# An antibody Fv against a RelE/ParE family toxin

The target is a bacterial RelE/ParE family toxin from a type II toxin-antitoxin system: MKQYRIDIAPEAGQEIEDIYLYIAEDSPDNAAGWYFVLHDKIQTLKDYPARCPLAFESSFYDYEIRNLIVGNYRVLFRIDGQIVQILHVKHGAQERKPF

The starting binder is an antibody Fv: VH: QVQLVQSGAEVKKPGASVKVSCKAFGYIFTLYELHWVRQAPGQGLEWVGWIHPYFGETNYAQKFQGRVTMTRDTSISTAYMELSRLRSDDTAVYYCARQRLFLDNFDIWGQGTMVTVSS VL: DIQMTQSPSSVSASVGDRVTIACRASESIRSYLNWYQQRPGKAPQLLIYAASYLQSGVPSRFSGSGSGTDFTLTINSLQPEDFATYYCQQSFTDTTTFGGGTKLEIK

Co-folded model of the target and the binder:
């Protein structure tokens, strides 16, 4: 079966770095652990990314937005051809609104 | 403050080896890939390779395969680049640079280490 | 390896001028292109990433555009501090490569 390429949108990259630094203020070890788990989970989207359910945010757009749950965080992405575009990474408690 | 501080200038003879260090401050060393980039006098930037400090995994430019070894000591947040069988055309400033998380760019650079290879 | 070609290799310009620097990849790198500024005797500094995103703290007179194989860096209304060498870098592959550089000099 075909394998997808992962693209991290600049906004998602910035959000990941911000979350990392937030966790690191309290525990650098927890930040490192969170980063590696997030990275590994995102890499699983290379295979069968459509297994992830549609996110509520998809209702605001004319394309599908899916989410992958990683601990307390939601990885929001779309599938565009053979590319999985990571659009945002948000805390699960954050309001579900247009980007 | 986030910074990379490199070891001092080196003068070597052809055939020798050099080991340059790069110490990280102000961020979690093991989380970010560290790249090495060199610049011969009056020339452009040339990528040498990278190391991932947590896994110890490395990747080298084809030109340097077999002559470069990148290592690290996570207990002191320090990366090393060793280049062997030095030639006069290895004379350059050697930079370490941090790759930003998920954005694939070099946002923090060391000050550079001049390595001079001469008879 | 993906080869990155910059043009021109040097350009002379005056304060207040608009300058455009080109970068071409030997194969598509989509938008995985970064621009660096290097002042004499200093390490490079990140200027633009992902083809068109300004790094924090970079003046808005700098802009980047392009995708695929052809990219440009534009500097509007040159300032004295902008006279430096500019490098593009592809970050599409694990074996990242740099362009040959463009030296921007005072006319």
């Amino acid at each position: 079966m075909k394998q997808y390429r992962i693209d991290i949108a600049p906004e998602a990259g910035q959000e990941i770095e911000d979350i990392y630094l937030y966790i690191a203020e309290d525990s650098p070890d927890n930040a490192a652990g969170w980063y590696f788990v997030l990275h590994d989970k995102i890499q699983t989207l290379k295979d069968y990314p459509a297994r992830c359910p549609l996110a509520f945010e998809s209702s605001f757009y004319d394309y599908e937005i899916r989410n992958l749950i990683v601990g307390n965080y939601r990885v929001l992405f779309r599938i565009d051809g053979q590319i999985v575009q990571i659009l945002h990474v948000k805390h699960g408690a954050q309001e579900r609104k247009p980007f | 403050q986030v910074q990379l501080v490199q070891s001092g200038a080196e003068v070597k003879k052809p055939g020798a080896s050099v080991k340059v260090s790069c110490k990280a401050f102000g961020y979690i060393f093991t989380l970010y890939e560290l790249h090495w980039v060199r610049q011969a006098p009056g020339q452009g930037l040339e990528w040498v390779g990278w190391i991932h400090p947590y896994f110890g995994e490395t990747n080298y430019a084809q030109k340097f395969q077999g002559r470069v070894t990148m290592t690290r000591d996570t207990s002191i947040s320090t990366a090393y680049m060793e280049l062997s069988r030095l030639r006069s055309d290895d004379t350059a400033v050697y930079y370490c640079a941090r790759q930003r998380l998920f954005l694939d760019n070099f946002d923090i650079w060391g000050q550079g280490t001049m390595v001079t290879v001469s008879s | 390896d993906i080869q990155m070609t910059q043009s021109p290799s040097s350009v002379s310009a005056s304060v207040g001028d608009r300058v455009t620097i080109a970068c071409r990849a030997s194969e598509s790198i989509r938008s995985y292109l970064n621009w660096y500024q290097q002042r004499p005797g200093k390490a490079p500094q990140l200027l633009i990433y992902a083809a068109s995103y300004l790094q924090s703290g970079v003046p808005s007179r700098f802009s980047g555009s392009g995708s695929g194989t052809d990219f440009t860096l534009t500097i509007n209304s040159l300032q004295p501090e902008d006279f430096a060498t500019y490098y593009c870098q592809q970050s599409f592959t694990d074996t990242t490569t740099f362009g040959g550089g463009t030296k921007l000099e005072i006319k």

HC and LC mark the binder's heavy and light chains, each numbered sequentially rather than by an antibody scheme. All structures and binding outcomes here are computed estimates, and none has been measured.

The site has a helical face and a neighbouring strand edge. In the starting model, the HC loops cover the face, including target I16, Y20, A32, Y35, F36 and H39, while HC R100 forms a salt bridge with target E17. The LC meets target R5 and D7 on the strand and target P10 and E11 in the helix that follows.

## CDR-H1 and the wider interface

HC E33, in CDR-H1, has no steady contact with the target. What is the expected binding outcome of HC E33→I?

Probably diminished binding. The mutant cannot be placed reliably on the target, so contacts do not explain the loss. The glutamate stays.

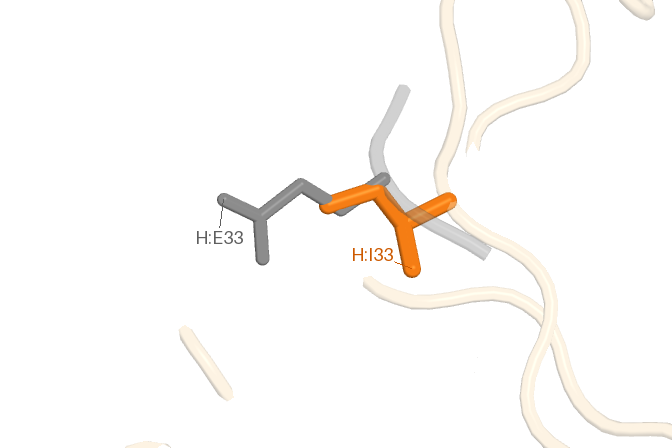
HC E33→I has no target residue near enough to draw; in close-ups the old side chain is gray, the new one orange and target residues blue. The close-ups each come from a single predicted structure, whose polar contacts are dashed; the discussion ignores those that don't recur across predictions.

HC L31, in the same loop, rests against target Y20, A32 and F36. Would HC L31→S tighten or loosen the grip on the target?

Loosen it, by prediction. No dependable pose emerges, but a small polar serine is presumably a poor cover for this hydrophobic patch. Leucine is retained.

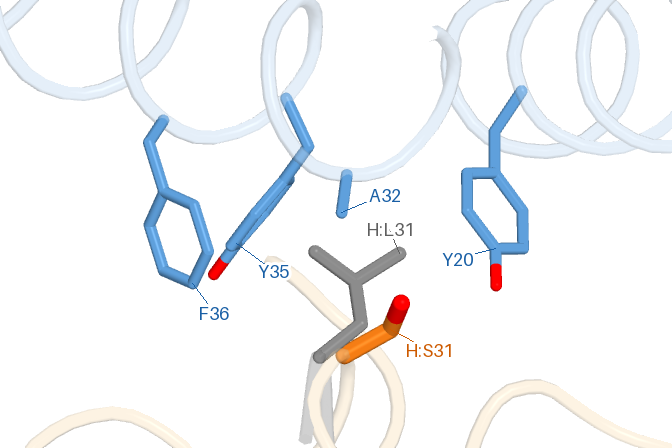
HC L31→S is laid onto the earlier design's pose, beside target Y20, A32, Y35 and F36.

HC D107, in CDR-H3, lies near the like charge of target E17, and LC F92, in CDR-L3, leans on target R5. After HC D107→K / LC F92→W, does the Fv bind more or less avidly?

Less avidly, the model suggests, and the pair is dropped. Reversing a repulsive charge looks attractive, but with an uncertain pose and two simultaneous replacements, the loss cannot be assigned to either.

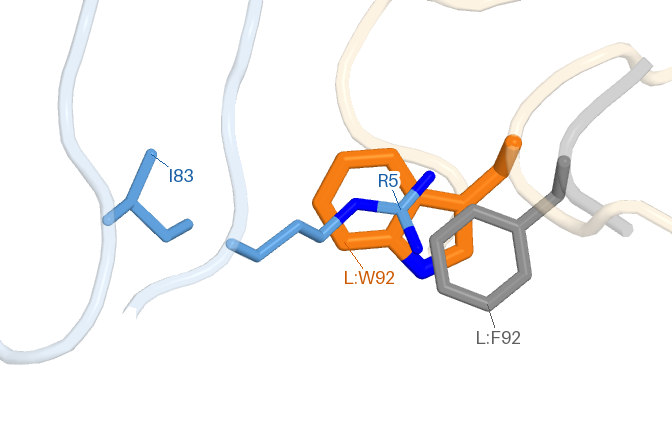
LC F92→W is shown with target R5 and I83.

How does HC L31→Y, replacing the leucine that meets target Y20, A32 and F36, alter the interaction?

The predicted interaction is diminished, and leucine again stays. The new contacts cannot be read with confidence. Since serine also loses, the patch may prefer a medium-sized aliphatic group to either a small polar one or a large ring.

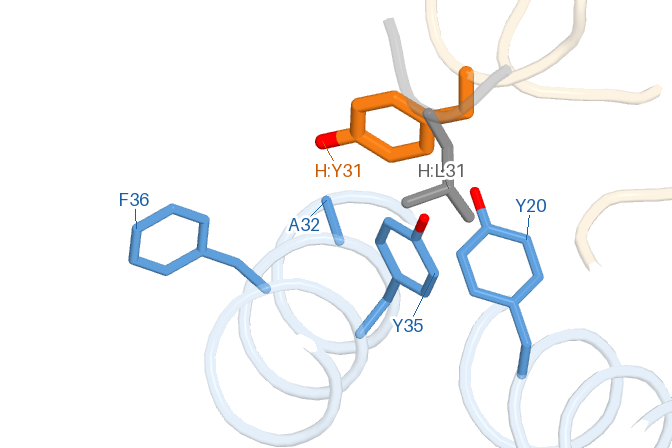
HC L31→Y is shown with target Y20, A32, Y35 and F36.

HC I28, in CDR-H1, touches target Y20 and P28, while HC L103, in CDR-H3, touches target P10 and G13. What is the expected outcome of HC I28→T / HC L103→T?

Probably weaker binding, so neither is kept. The model finds no trustworthy placement. Both threonines offer less nonpolar surface, which may matter at either position or both.

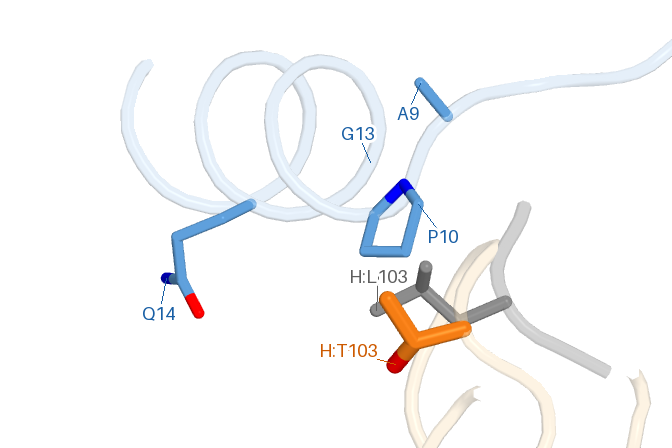
HC L103→T is shown with target A9, P10, G13 and Q14.

## The LC edge at target P10 and E11

Framework residue LC Y49 grazes target P10, while LC Y53, in CDR-L2, lies against it and hydrogen-bonds to target E11. Would LC Y49→L / LC Y53→L tighten or loosen the grip?

Likely neither, by prediction, and the starting Fv remains the best design so far. The pose shifts, and neither leucine holds a steady contact. HC R100 loses its bonds to target Q14 and E17, but HC Y32 gains a hydrogen bond to target E17, HC F102 reaches target I42, and HC I28 trades target P28 for L21. These gains and losses may roughly cancel.

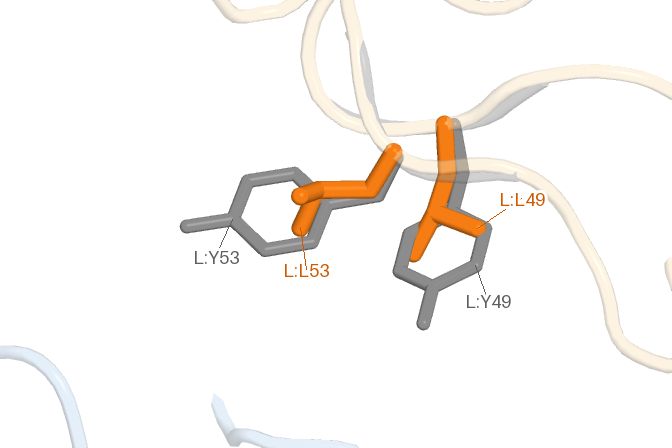
LC Y49→L / LC Y53→L is shown with the old binder laid onto the new pose and no target residue near enough to draw.

## CDR-H1 and CDR-H3 around target Y20 and Y35

HC T30, in CDR-H1, makes no lasting target contact. After HC T30→I, does the Fv bind more or less avidly?

More avidly, it seems from the model, and this mutant becomes the best design so far. The isoleucine makes no lasting contact either, while HC F55 leaves target F36 and HC L103 leaves target P10. The contacts do not account for the gain.

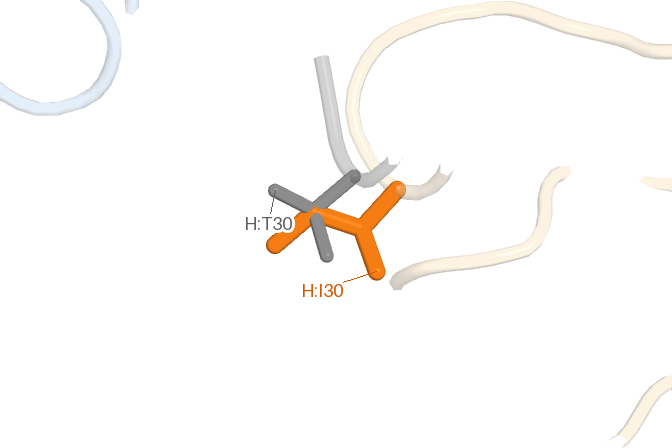
HC T30→I is shown with no target residue close enough to draw.

HC L101, in CDR-H3, sits against target Y20 and Y35. How does HC L101→P alter the interaction?

The computed interaction is enhanced, and proline is carried forward. It touches the same two tyrosines. Elsewhere, HC I30 reaches target P28, HC Y54 reaches target A32, and HC L31 gains a backbone hydrogen bond to target Y20. HC L31 gives up target Y35 and F36, however, and HC I28 gives up target Y20. Proline restricts the backbone and may hold CDR-H3 in a shape suited to this face.

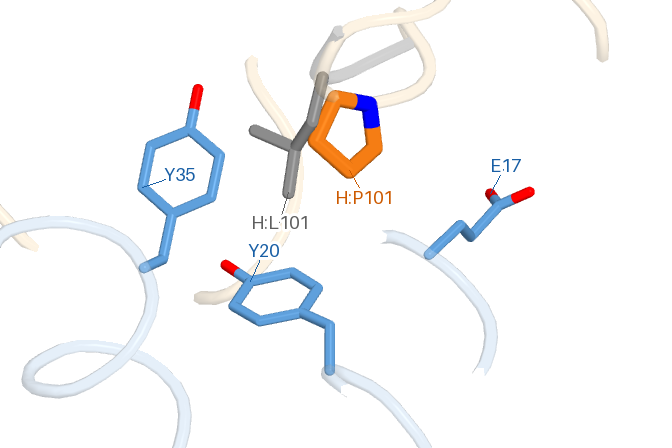
HC L101→P is shown with target E17, Y20 and Y35.

HC L31 now touches target Y20, and HC F102, in CDR-H3, nestles among target I8, I16, Y35, L38 and H39. What is the expected outcome of HC L31→F / HC F102→R?

Probably greatly diminished binding, and the pair is discarded. No reliable pose is found. Burying arginine's charge in a largely hydrophobic pocket should be costly, although this mutant alone cannot separate the two replacements.

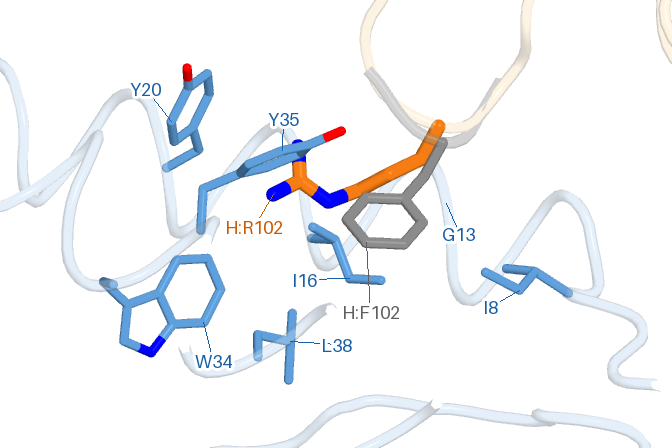
HC F102→R is laid onto the earlier design's pose, among target I8, G13, I16, Y20, W34, Y35 and L38.

Would HC L31→F alone, replacing the leucine against target Y20, tighten or loosen the grip?

Loosen it, according to the model, so leucine remains. The ring touches target Y20, A31 and A32, and HC Y54 gains target F36, but the backbone hydrogen bond disappears and HC I30 leaves target P28. A ring may be too bulky to seat well here. The drop is smaller than for the pair, suggesting that HC F102→R does harm of its own.

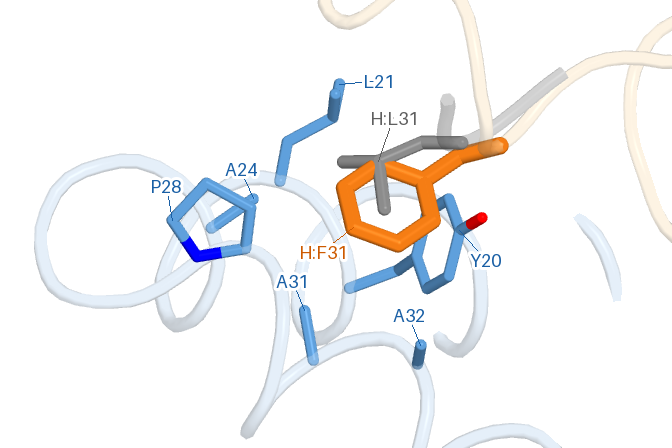
HC L31→F is shown with target Y20, L21, A24, P28, A31 and A32.

HC L31 still meets target Y20, and HC F102 still occupies the pocket bordered by target H39. After HC L31→V / HC F102→Y, does the Fv bind more or less avidly?

Far more avidly, by prediction, and both replacements enter the best design so far. Valine lacks the backbone hydrogen bond but covers target Y20, A32, Y35 and F36. Tyrosine keeps target I8, I16 and Y35 and hydrogen-bonds to target H39. HC I30 and HC Y54 move onto target F36, and HC I28 regains target Y20 as HC P101 leaves it. A compact valine, a ring with a polar tip, or both could explain the gain.

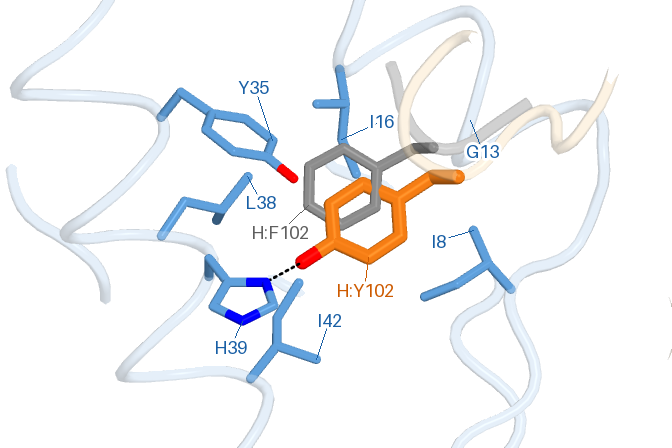
HC F102→Y is shown with target I8, G13, I16, Y35, L38, H39 and I42.

## The HC loops around target F36

HC V31 covers target Y20, A32, Y35 and F36, and HC Y54, in CDR-H2, also meets target F36. How does HC V31→Y / HC Y54→I alter the interaction?

The modelled interaction is sharply diminished, and neither is kept. The new tyrosine lies against target E17, Y20 and Y35, while the isoleucine finds no steady partner. HC I30 and HC H52 also lose target F36. Uncovering that ring plausibly contributes, though either replacement could be responsible.

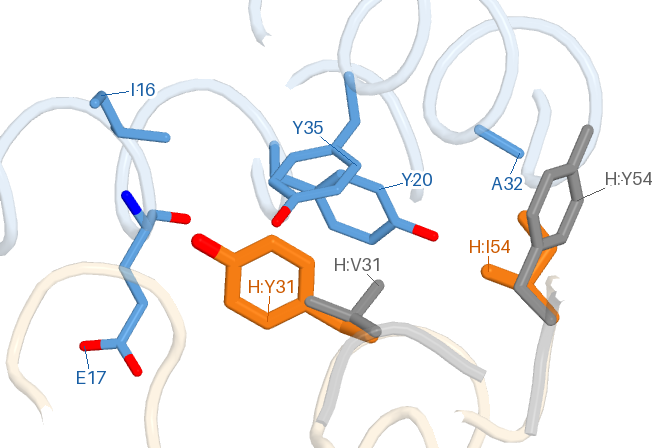
HC V31→Y / HC Y54→I is shown with the old binder laid onto the new pose, beside target I16, E17, Y20, A32 and Y35.

HC F55, in CDR-H2, touches target F36, and LC F92 lies along target R5 with a backbone hydrogen bond to it. What is the expected outcome of HC F55→Y / LC F92→Y?

Probably improved binding, and both are carried forward. The tyrosines preserve those contacts, and HC Y102 now also presses against target H39. Hydroxyls may suit these partly polar surroundings, but neither makes an evident new bond to the target, and the credit cannot be divided.

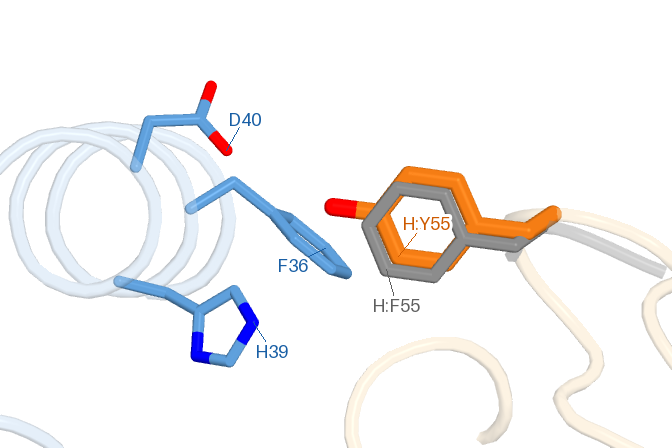
HC F55→Y is shown with target F36, H39 and D40.

HC V31 now touches target Y20, A32 and Y35, and HC P101 touches target Y35. Would HC V31→L / HC P101→L, restoring both starting leucines, tighten or loosen the grip?

Loosen it greatly, the model predicts, so the pair is rejected. HC L31 meets target Y20, A32 and F36, and HC L101 meets target Y20 and Y35. Yet HC I30 and HC H52 lose target F36, HC L103 loses target Q14, and HC D107 approaches the like charge of target E17. The cost may lie in how the surrounding loops settle.

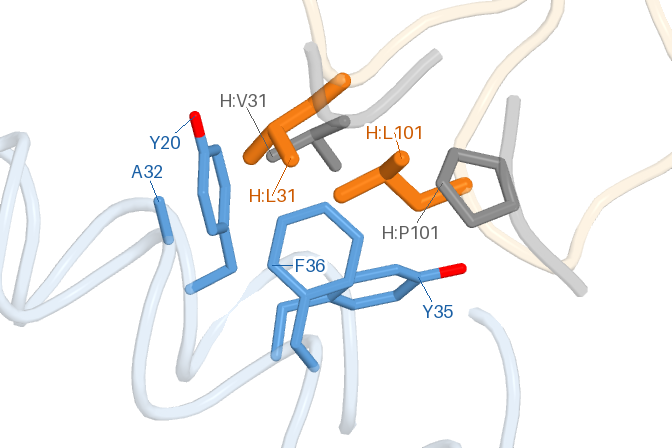
HC V31→L / HC P101→L is shown with target Y20, A32, Y35 and F36.

After HC V31→L alone, replacing the valine against target Y20, A32 and Y35, does the Fv bind more or less avidly?

Apparently neither; predicted binding looks about the same, and valine stays. Leucine keeps those partners and adds target F36. Among other adjustments, HC Y32 gains a hydrogen bond to target Y20 as HC I28 leaves that residue. This tolerance points to removal of the proline as the main cause of the preceding loss. It also suggests that HC F102→Y drives the earlier large gain, though that replacement is never tested alone.

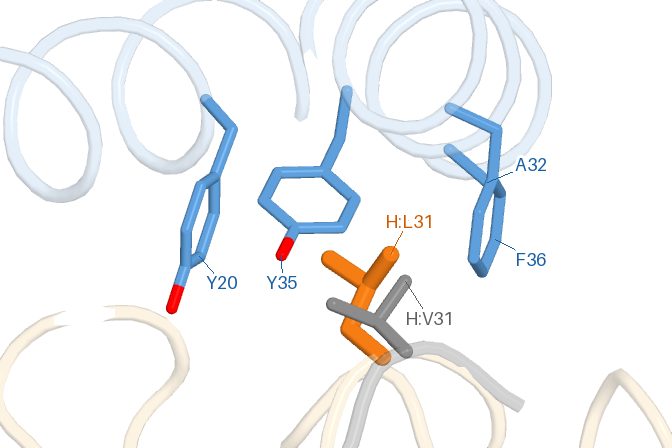
HC V31→L is shown with target Y20, A32, Y35 and F36.

## The whole interface

The best design overall carries HC T30→I / HC L31→V / HC F55→Y / HC L101→P / HC F102→Y / LC F92→Y. Its interface is modelled with confidence, and it is predicted to bind far better than the starting Fv.

Its sequence is: VH: QVQLVQSGAEVKKPGASVKVSCKAFGYIFIVYELHWVRQAPGQGLEWVGWIHPYYGETNYAQKFQGRVTMTRDTSISTAYMELSRLRSDDTAVYYCARQRPYLDNFDIWGQGTMVTVSS VL: DIQMTQSPSSVSASVGDRVTIACRASESIRSYLNWYQQRPGKAPQLLIYAASYLQSGVPSRFSGSGSGTDFTLTINSLQPEDFATYYCQQSYTDTTTFGGGTKLEIK

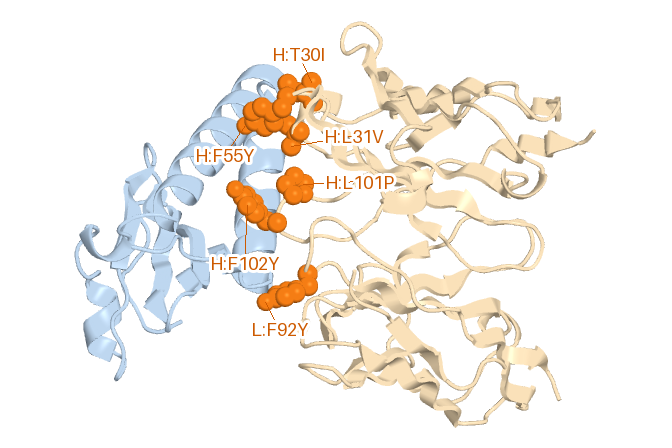
The final complex shows the target in pale blue and the binder in pale orange, with side chains that differ from the start as orange spheres.

At the centre, the predictions favor an aromatic ring at HC 102 among target I8, I16 and Y35, with tyrosine adding a hydrogen bond to target H39. They favor proline at HC 101, probably for loop shape, and valine or leucine at HC 31 against target Y20, A32 and Y35. Isoleucine is preferred to threonine at HC 30, where it ends up joining the rings of HC H52, Y54 and Y55 around target F36.

Polar contacts complete the modelled interface: HC R100 with target E17, LC R30 and LC Y32 with target D7, and LC Y92 with target R5. The tyrosines at LC 49 and 53 appear replaceable together, though the pose shifts.

The predictions disfavor serine or an aromatic ring at HC 31 and isoleucine at HC 33. From paired replacements, and so less directly, they also argue against arginine at HC 102, a return to leucine at HC 101, and changes that uncover target F36.